Client: The target is UPF0102 protein SY88_06555, from bacteria.

Target sequence: MTNKRQELGRKGEEIAASHLLKLGYRIIERNFRCRLGEIDMVAEEAGELVFVEVRTRSSHVFGLPEESVGWDKQARLRRLAQYYLISHRQSQCRCRFDVVSVTMDAQTGKKQVKVIKDAF

Starting minibinder: MDESSRRAREILLDFLESGAPLDRESFEALAERLRREGFRARVYRNPATGTWILRLPPVSPMLVN

Computed backbone of the complex, before any changes:
């Protein structure tokens, strides 16, 4: 059961990473972990440090992009980012939080990727 | 990761686990605590989202070898 979710998440993250590279992001770190949880990706884009949350969905579960990261998750990601910022020396003046929505249609095999900059 | 970076991380984790809100007052108190431990800290607000952020500038010597 958990293996299917882990595999879907890994596929979504690989698709997101490839897409962000094409958009000019530089990926600094993937799957940063601490005792507060995990950040999917840390990247740089346009001179800013970017904390990336990847949301992966099948085609039968469509939610609005802003609904896919609730207030509790936003607060958790903000705490994780603060932990990262203290423990890692980074030269960028500003940071932001981006959401990458990956939708995979199991019936057609089609993939859709949407990047929401400054999602919160 | 060097020893001073670990100490800053422990201070931050205590703050984050205390349930303190991520607002200006709480971050200014955290920044003052970090400064007492020798870390330079800035508090600023992301104007696009209104999110408060605490940063440690990269000027601390040997924070990362």
């Amino acid at each position: 059961m958990t293996n299917k979710r882990q595999e879907l998440g890994r596929k979504g993250e690989e698709i997101a990473a490839s897409h962000l590279l094409k958009l000019g992001y530089r990926i600094i770190e993937r799957n940063f972990r601490c005792r507060l949880g995990e950040i999917d990706m840390v990247a740089e884009e346009a001179g800013e440090l970017v904390f990336v949350e990847v949301r992966t969905r099948s085609s039968h579960v469509f939610g609005l992009p802003e609904e896919s990261v609730g207030w509790d998750k936003q607060a958790r990601l903000r705490r994780l980012a603060q932990y990262y910022l203290i423990s890692h020396r980074q030269s960028q003046c500003r940071c932001r939080f981006d959401v990458v929505s990956v939708t995979m249609d199991a019936q057609t095999g089609k993939k859709q990727v949407k990047v929401i900059k400054d999602a919160f | 990761m060097d020893e001073s970076s670990r100490r800053a991380r422990e201070i931050l984790l205590d703050f984050l686990e205390s349930g303190a809100p991520l607002d200006r007052e709480s971050f200014e108190a955290l920044a003052e605590r970090l400064r007492r431990e020798g870390f330079r800290a800035r508090v600023y607000r992301n104007p696009a989202t209104g999110t408060w952020i605490l940063r440690l500038p990269p000027v601390s010597p040997m924070l990362v070898n």

All structures and binding effects discussed here are computed, not measured.

Client: What does F39Y do? The binder's F39 sits in a loop and makes no consistent contact with the target.

Consultant: It scores level with the starting design, which remains the current lead. Y39 doesn't engage the target either, so the added hydroxyl probably has little to act on.

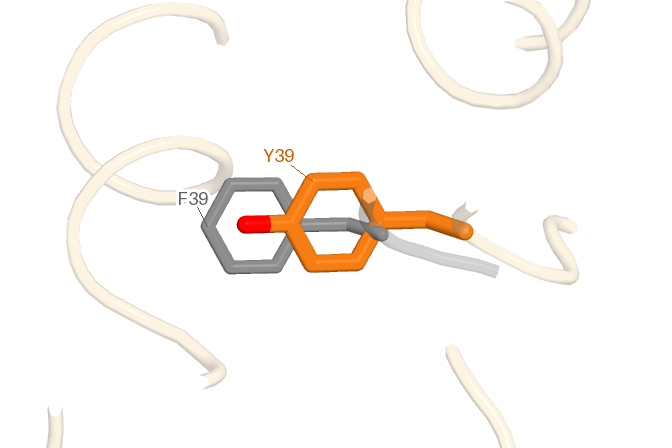
F39Y is shown with no target residue near enough to draw; close-ups use gray for the old side chain, orange for the new and blue for the target. These views use one predicted model apiece and draw its polar contacts as dashes; some don't hold up in repeat predictions, and the text doesn't count them.

Client: How about F27H? F27, in the binder's second helix, rests against the target's Q82.

Consultant: That design scores far below the current lead. No reliable bound arrangement is predicted, so there are no new contacts to interpret. Histidine is smaller and more polar than phenylalanine, and may be a poor filler between this helix and the target.

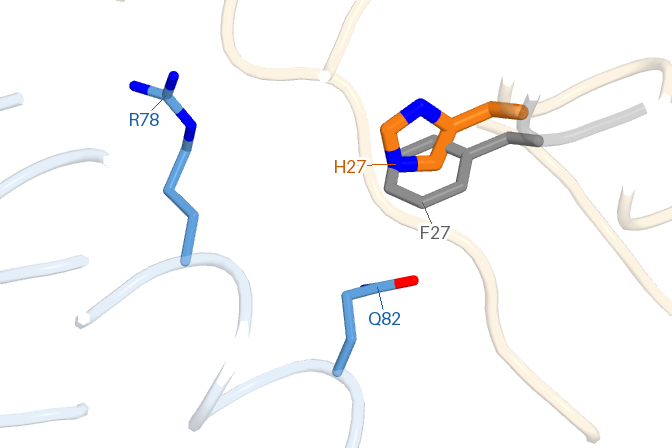
F27H is shown with the target's R78 and Q82.

Client: And T51L? T51, on the binder's second strand, lies against the target's R78.

Consultant: It scores below the current lead. L51 only grazes the target's R78, Q82 and C95, and the binder repositions. Its D14 gains a salt bridge with the target's R35, but its T49 leaves the target's D118 and F120. A bulkier side chain may not fit here without displacing the binder.

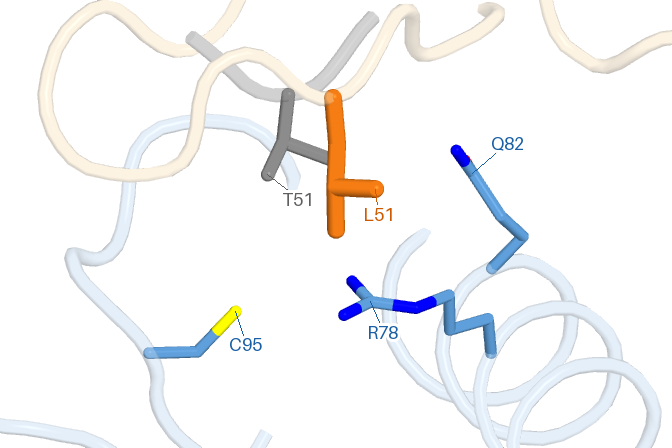
T51L is shown with the target's R78, Q82 and C95, with the old binder overlaid on the new pose.

Client: On the same strand, I53 touches the target's C95. What happens with I53F?

Consultant: This design scores above the current lead and replaces it. F53 keeps C95 and also reaches the target's F97. The larger ring likely covers more of this nonpolar patch, apparently outweighing the loss of backbone hydrogen bonds from the binder's L22 and W52 to the target's R78.

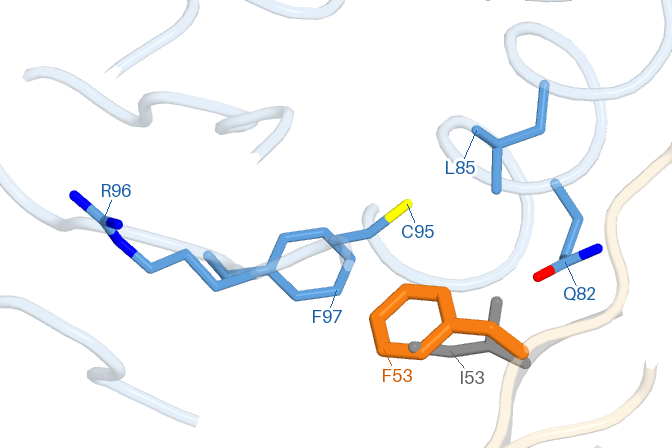
I53F is shown with the target's Q82, L85, C95, R96 and F97.

Client: What about L12Y? L12, in the binder's first helix, nestles against the target's Q82 and I86.

Consultant: The result is far below the current lead. Y12 hydrogen-bonds to Q82 and still meets I86, but the binder moves, and its A8, R9 and F27 lose contacts with that target helix. The ring probably doesn't fit the space leucine fills, and new salt bridges to the target's R35 don't compensate.

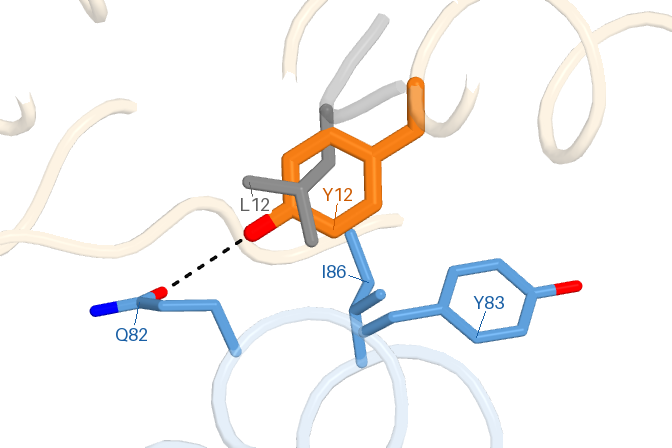
L12Y is shown with the target's Q82, Y83 and I86.

Client: How does T51Y fare, replacing the threonine that leans on the target's R78?

Consultant: It scores below the current lead. Y51 keeps R78, touches the target's F120 and hydrogen-bonds to its Q74. Meanwhile, the binder's A8 and R9 lose the target's I86, and its A48 loses the target's D118. As with leucine, extra bulk here seems to disturb the fit elsewhere.

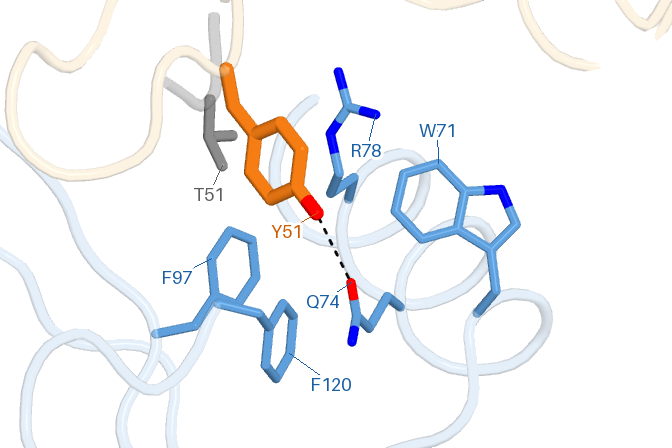
T51Y is shown with the target's W71, Q74, R78, F97 and F120.

Client: The binder's loop residue A48 touches the target's D118. What does A48G do?

Consultant: That puts the design below the current lead. G48 has no lasting target contact, and the binder's P58 loses the target's S91. Removing the methyl group takes away a small contact surface and may also loosen the loop.

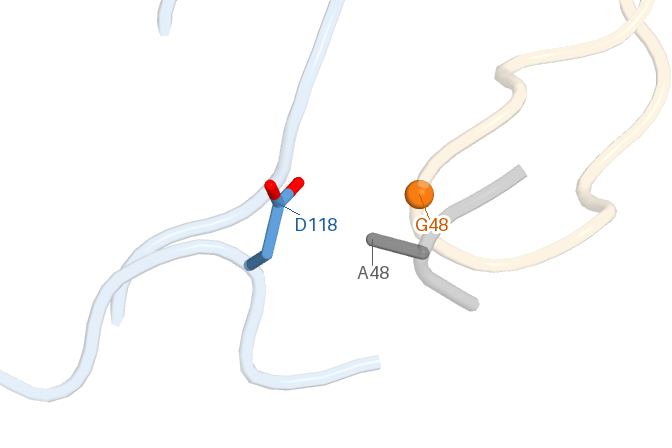
A48G is shown with the target's D118.

Client: And R55F? R55, on the binder's second strand, lies against the target's L85 and C95 and hydrogen-bonds to its backbone at Q90 and Q92.

Consultant: It scores above the current lead and takes over, so I53F+R55F goes forward. F55 gives up those hydrogen bonds and sits against the target's L85 and C93. The binder's Y44 also gains C93, and its N46 hydrogen-bonds to the C95 backbone, though its E17 loses a salt bridge to the target's R35. This largely nonpolar spot seems to suit a ring better than a flexible, charged chain.

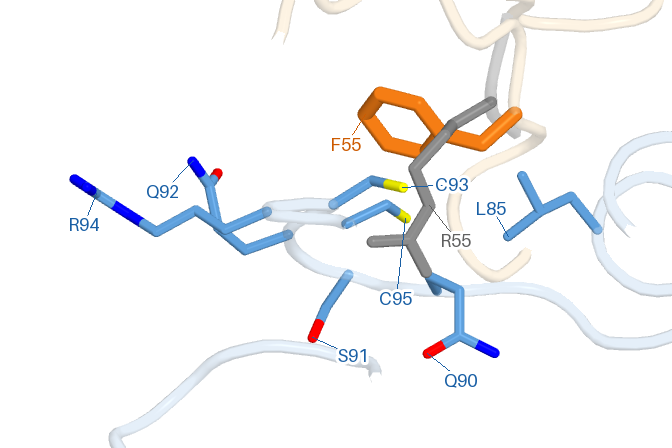
R55F is shown with the target's L85, Q90, S91, Q92, C93, R94 and C95.

Client: What about L12I? The binder's L12 now touches the target's Q82, Y83 and I86.

Consultant: The design lands below the current lead. I12 retains only I86. Isoleucine has leucine's size but branches nearer the backbone, which probably limits its reach and suits a helix less well. Together with the tyrosine result, this suggests that shape matters here.

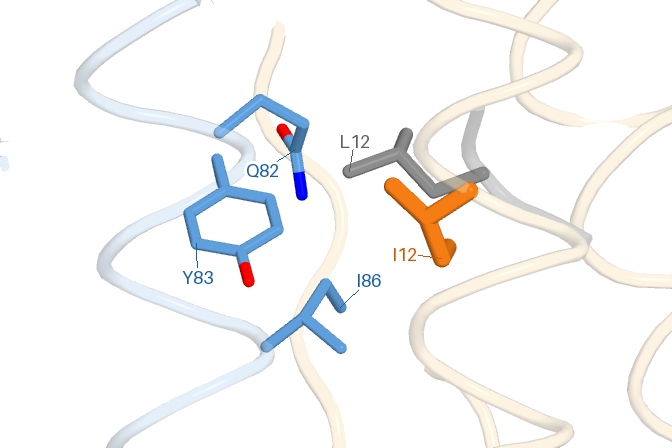
L12I is shown with the target's Q82, Y83 and I86.

Client: How does A48Y do, replacing the alanine beside the target's D118?

Consultant: It scores about even with the current lead, which stays. Y48 touches D118 just as alanine does, and the ring finds no further partner. Given the glycine result, having a side chain here seems useful, while enlarging it adds little.

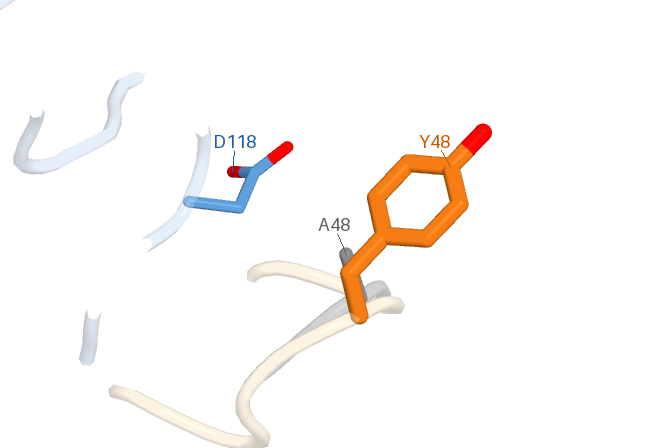
A48Y is shown with the target's D118.

Client: And P57L? P57, in the loop after the binder's second strand, makes a backbone hydrogen bond to the target's R89.

Consultant: This one scores above the current lead, and I53F+R55F+P57L goes forward. L57 merely brushes the target's R89, Q90, S91 and C93, so its own contacts don't explain the gain. Elsewhere, the binder's S4 hydrogen-bonds to R89, its R42 reaches C93, and its F55 meets the target's R94. Removing proline's rigid ring may let the neighboring residues settle better.

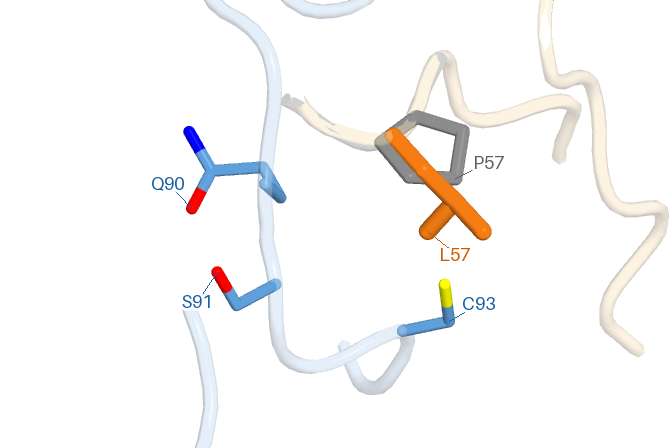
P57L is shown with the target's Q90, S91 and C93.

Client: What happens with L54Y? L54, on the binder's second strand, hydrogen-bonds through its backbone to the target's Q82.

Consultant: It falls far below the current lead. Y54 keeps that bond, but the contacts of the binder's first helix rearrange: S4, R9 and L12 lose the target's R89, Y83 and Q82, respectively, while L16 gains Q82 and Y83. The larger, more polar side chain may disrupt the packing that positions this helix.

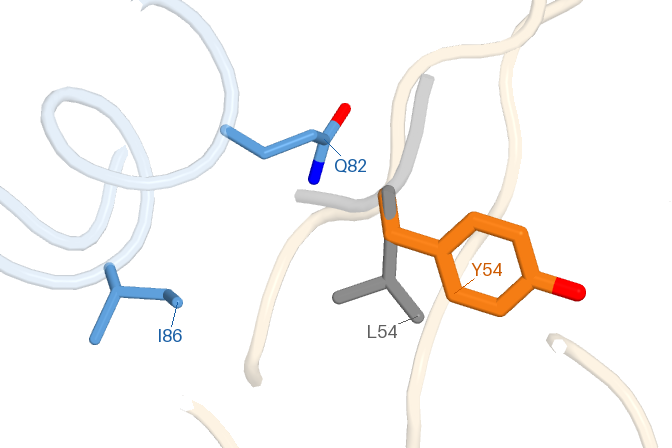
L54Y is shown with the target's Q82 and I86.

Client: A8, in the binder's first helix, sits against the target's I86. How about A8W?

Consultant: That scores below the current lead. W8 makes no dependable target contact. The binder's R9 loses the target's Y83 and I86, and its S4 loses the target's R89, although its L16 gains contacts. Tryptophan is probably too large for the close approach that alanine allows.

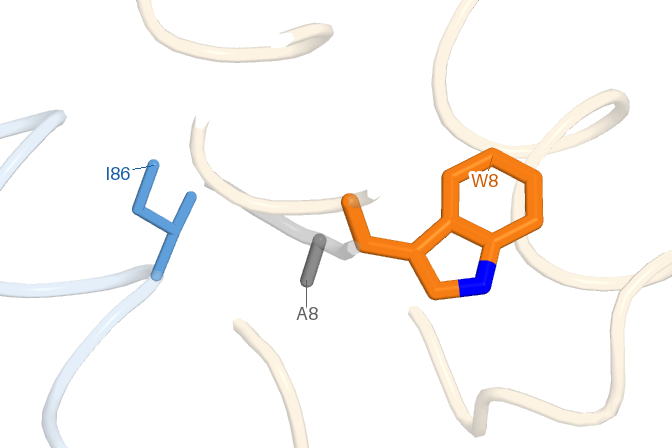
A8W is shown with the target's I86.

Client: What does Y44N do? Y44, on the binder's first strand, lies against the target's C93 and R94.

Consultant: The design scores on a par with the current lead, so the edit isn't kept. N44 hydrogen-bonds to the backbone of C93. That polar contact may roughly offset the lost ring, though contacts also change elsewhere.

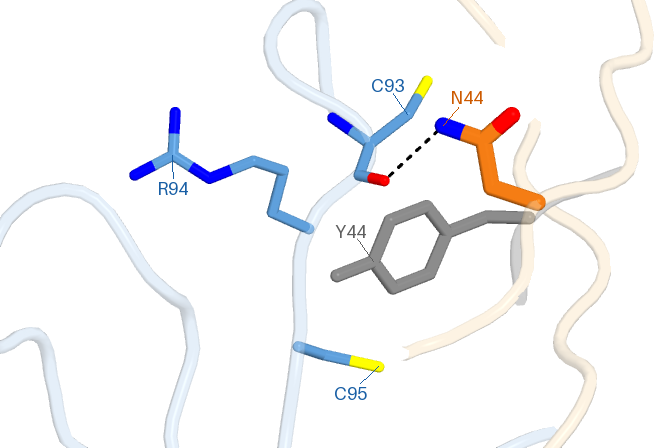
Y44N is shown with the target's C93, R94 and C95.

Client: And F27Y, replacing the phenylalanine against the target's Q82?

Consultant: It scores about the same as the current lead, which again stays. Y27 keeps the contact with Q82 and adds a hydrogen bond to it. Considering histidine's result, the six-membered ring seems to be what counts. The hydroxyl may simply trade a bond to water for one to the target.

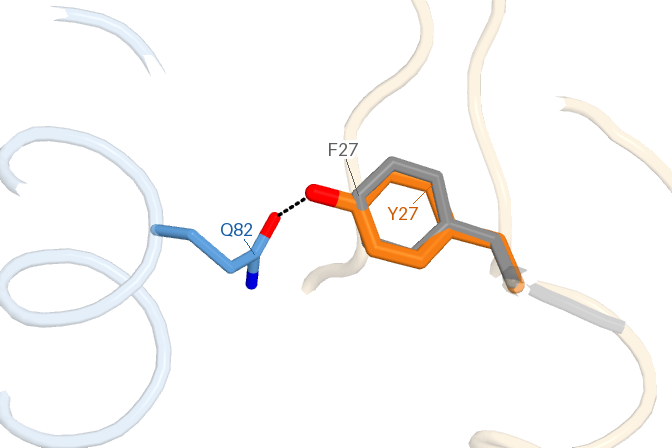
F27Y is shown with the target's Q82.

Client: What about V59D? The binder's loop residue V59 only skims the target's R89.

Consultant: It comes in below the current lead. D59 forms a salt bridge with R89, while the binder's S4 loses its hydrogen bond to that arginine. The aspartate may compete for R89, and an exposed salt bridge often gains little because both charges must shed water.

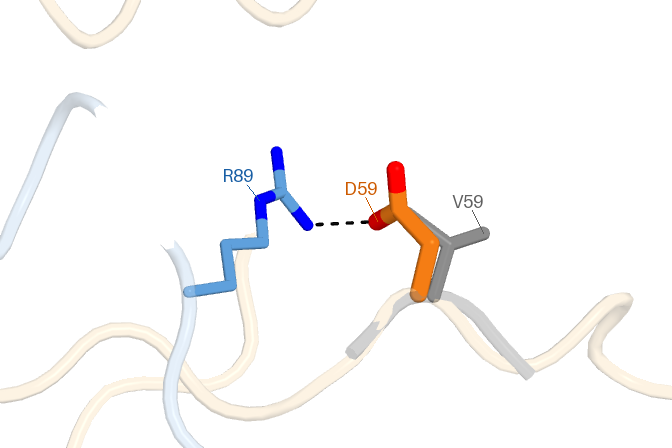
V59D is shown with the target's R89.

Client: Which design is best overall?

Consultant: I53F+R55F+P57L, which scores far above the starting design and has a confidently predicted interface.

Final sequence: MDESSRRAREILLDFLESGAPLDRESFEALAERLRREGFRARVYRNPATGTWFLFLLPVSPMLVN

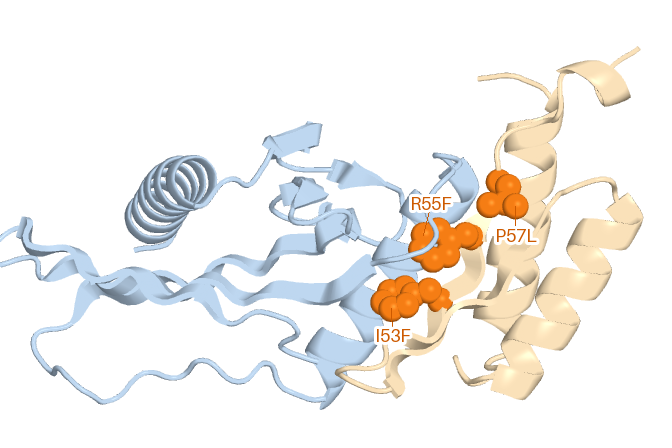
The whole final complex is shown with the target pale blue, the binder pale orange and the side chains that differ from the start as orange spheres.

Client: So what does this target want from a binder?

Consultant: The predictions favor covering two neighboring surfaces. One is the patch around the target's L85, C93, C95 and F97, where phenylalanines at binder positions 53 and 55 do better than the original residues. Just beyond them, leucine is preferred to proline at 57, perhaps for backbone freedom.

The other is the target helix carrying Q82, Y83 and I86. There the predictions favor a close fit, with binder position 8 small, leucine at 12, and phenylalanine or tyrosine at 27. Behind that contact, leucine at 54 does far better than tyrosine.

At the edges, binder position 51 does best as a compact threonine near the target's R78, and 48 benefits from at least a methyl group against the target's D118. Binder positions 39 and 44 tolerate the substitutions tried.

The predictions argue against bulky replacements at binder positions 8, 12, 51 and 54, and against isoleucine at 12, histidine at 27, glycine at 48 and aspartate at 59. They also caution against chasing an extra hydrogen bond or salt bridge at the expense of the surrounding fit.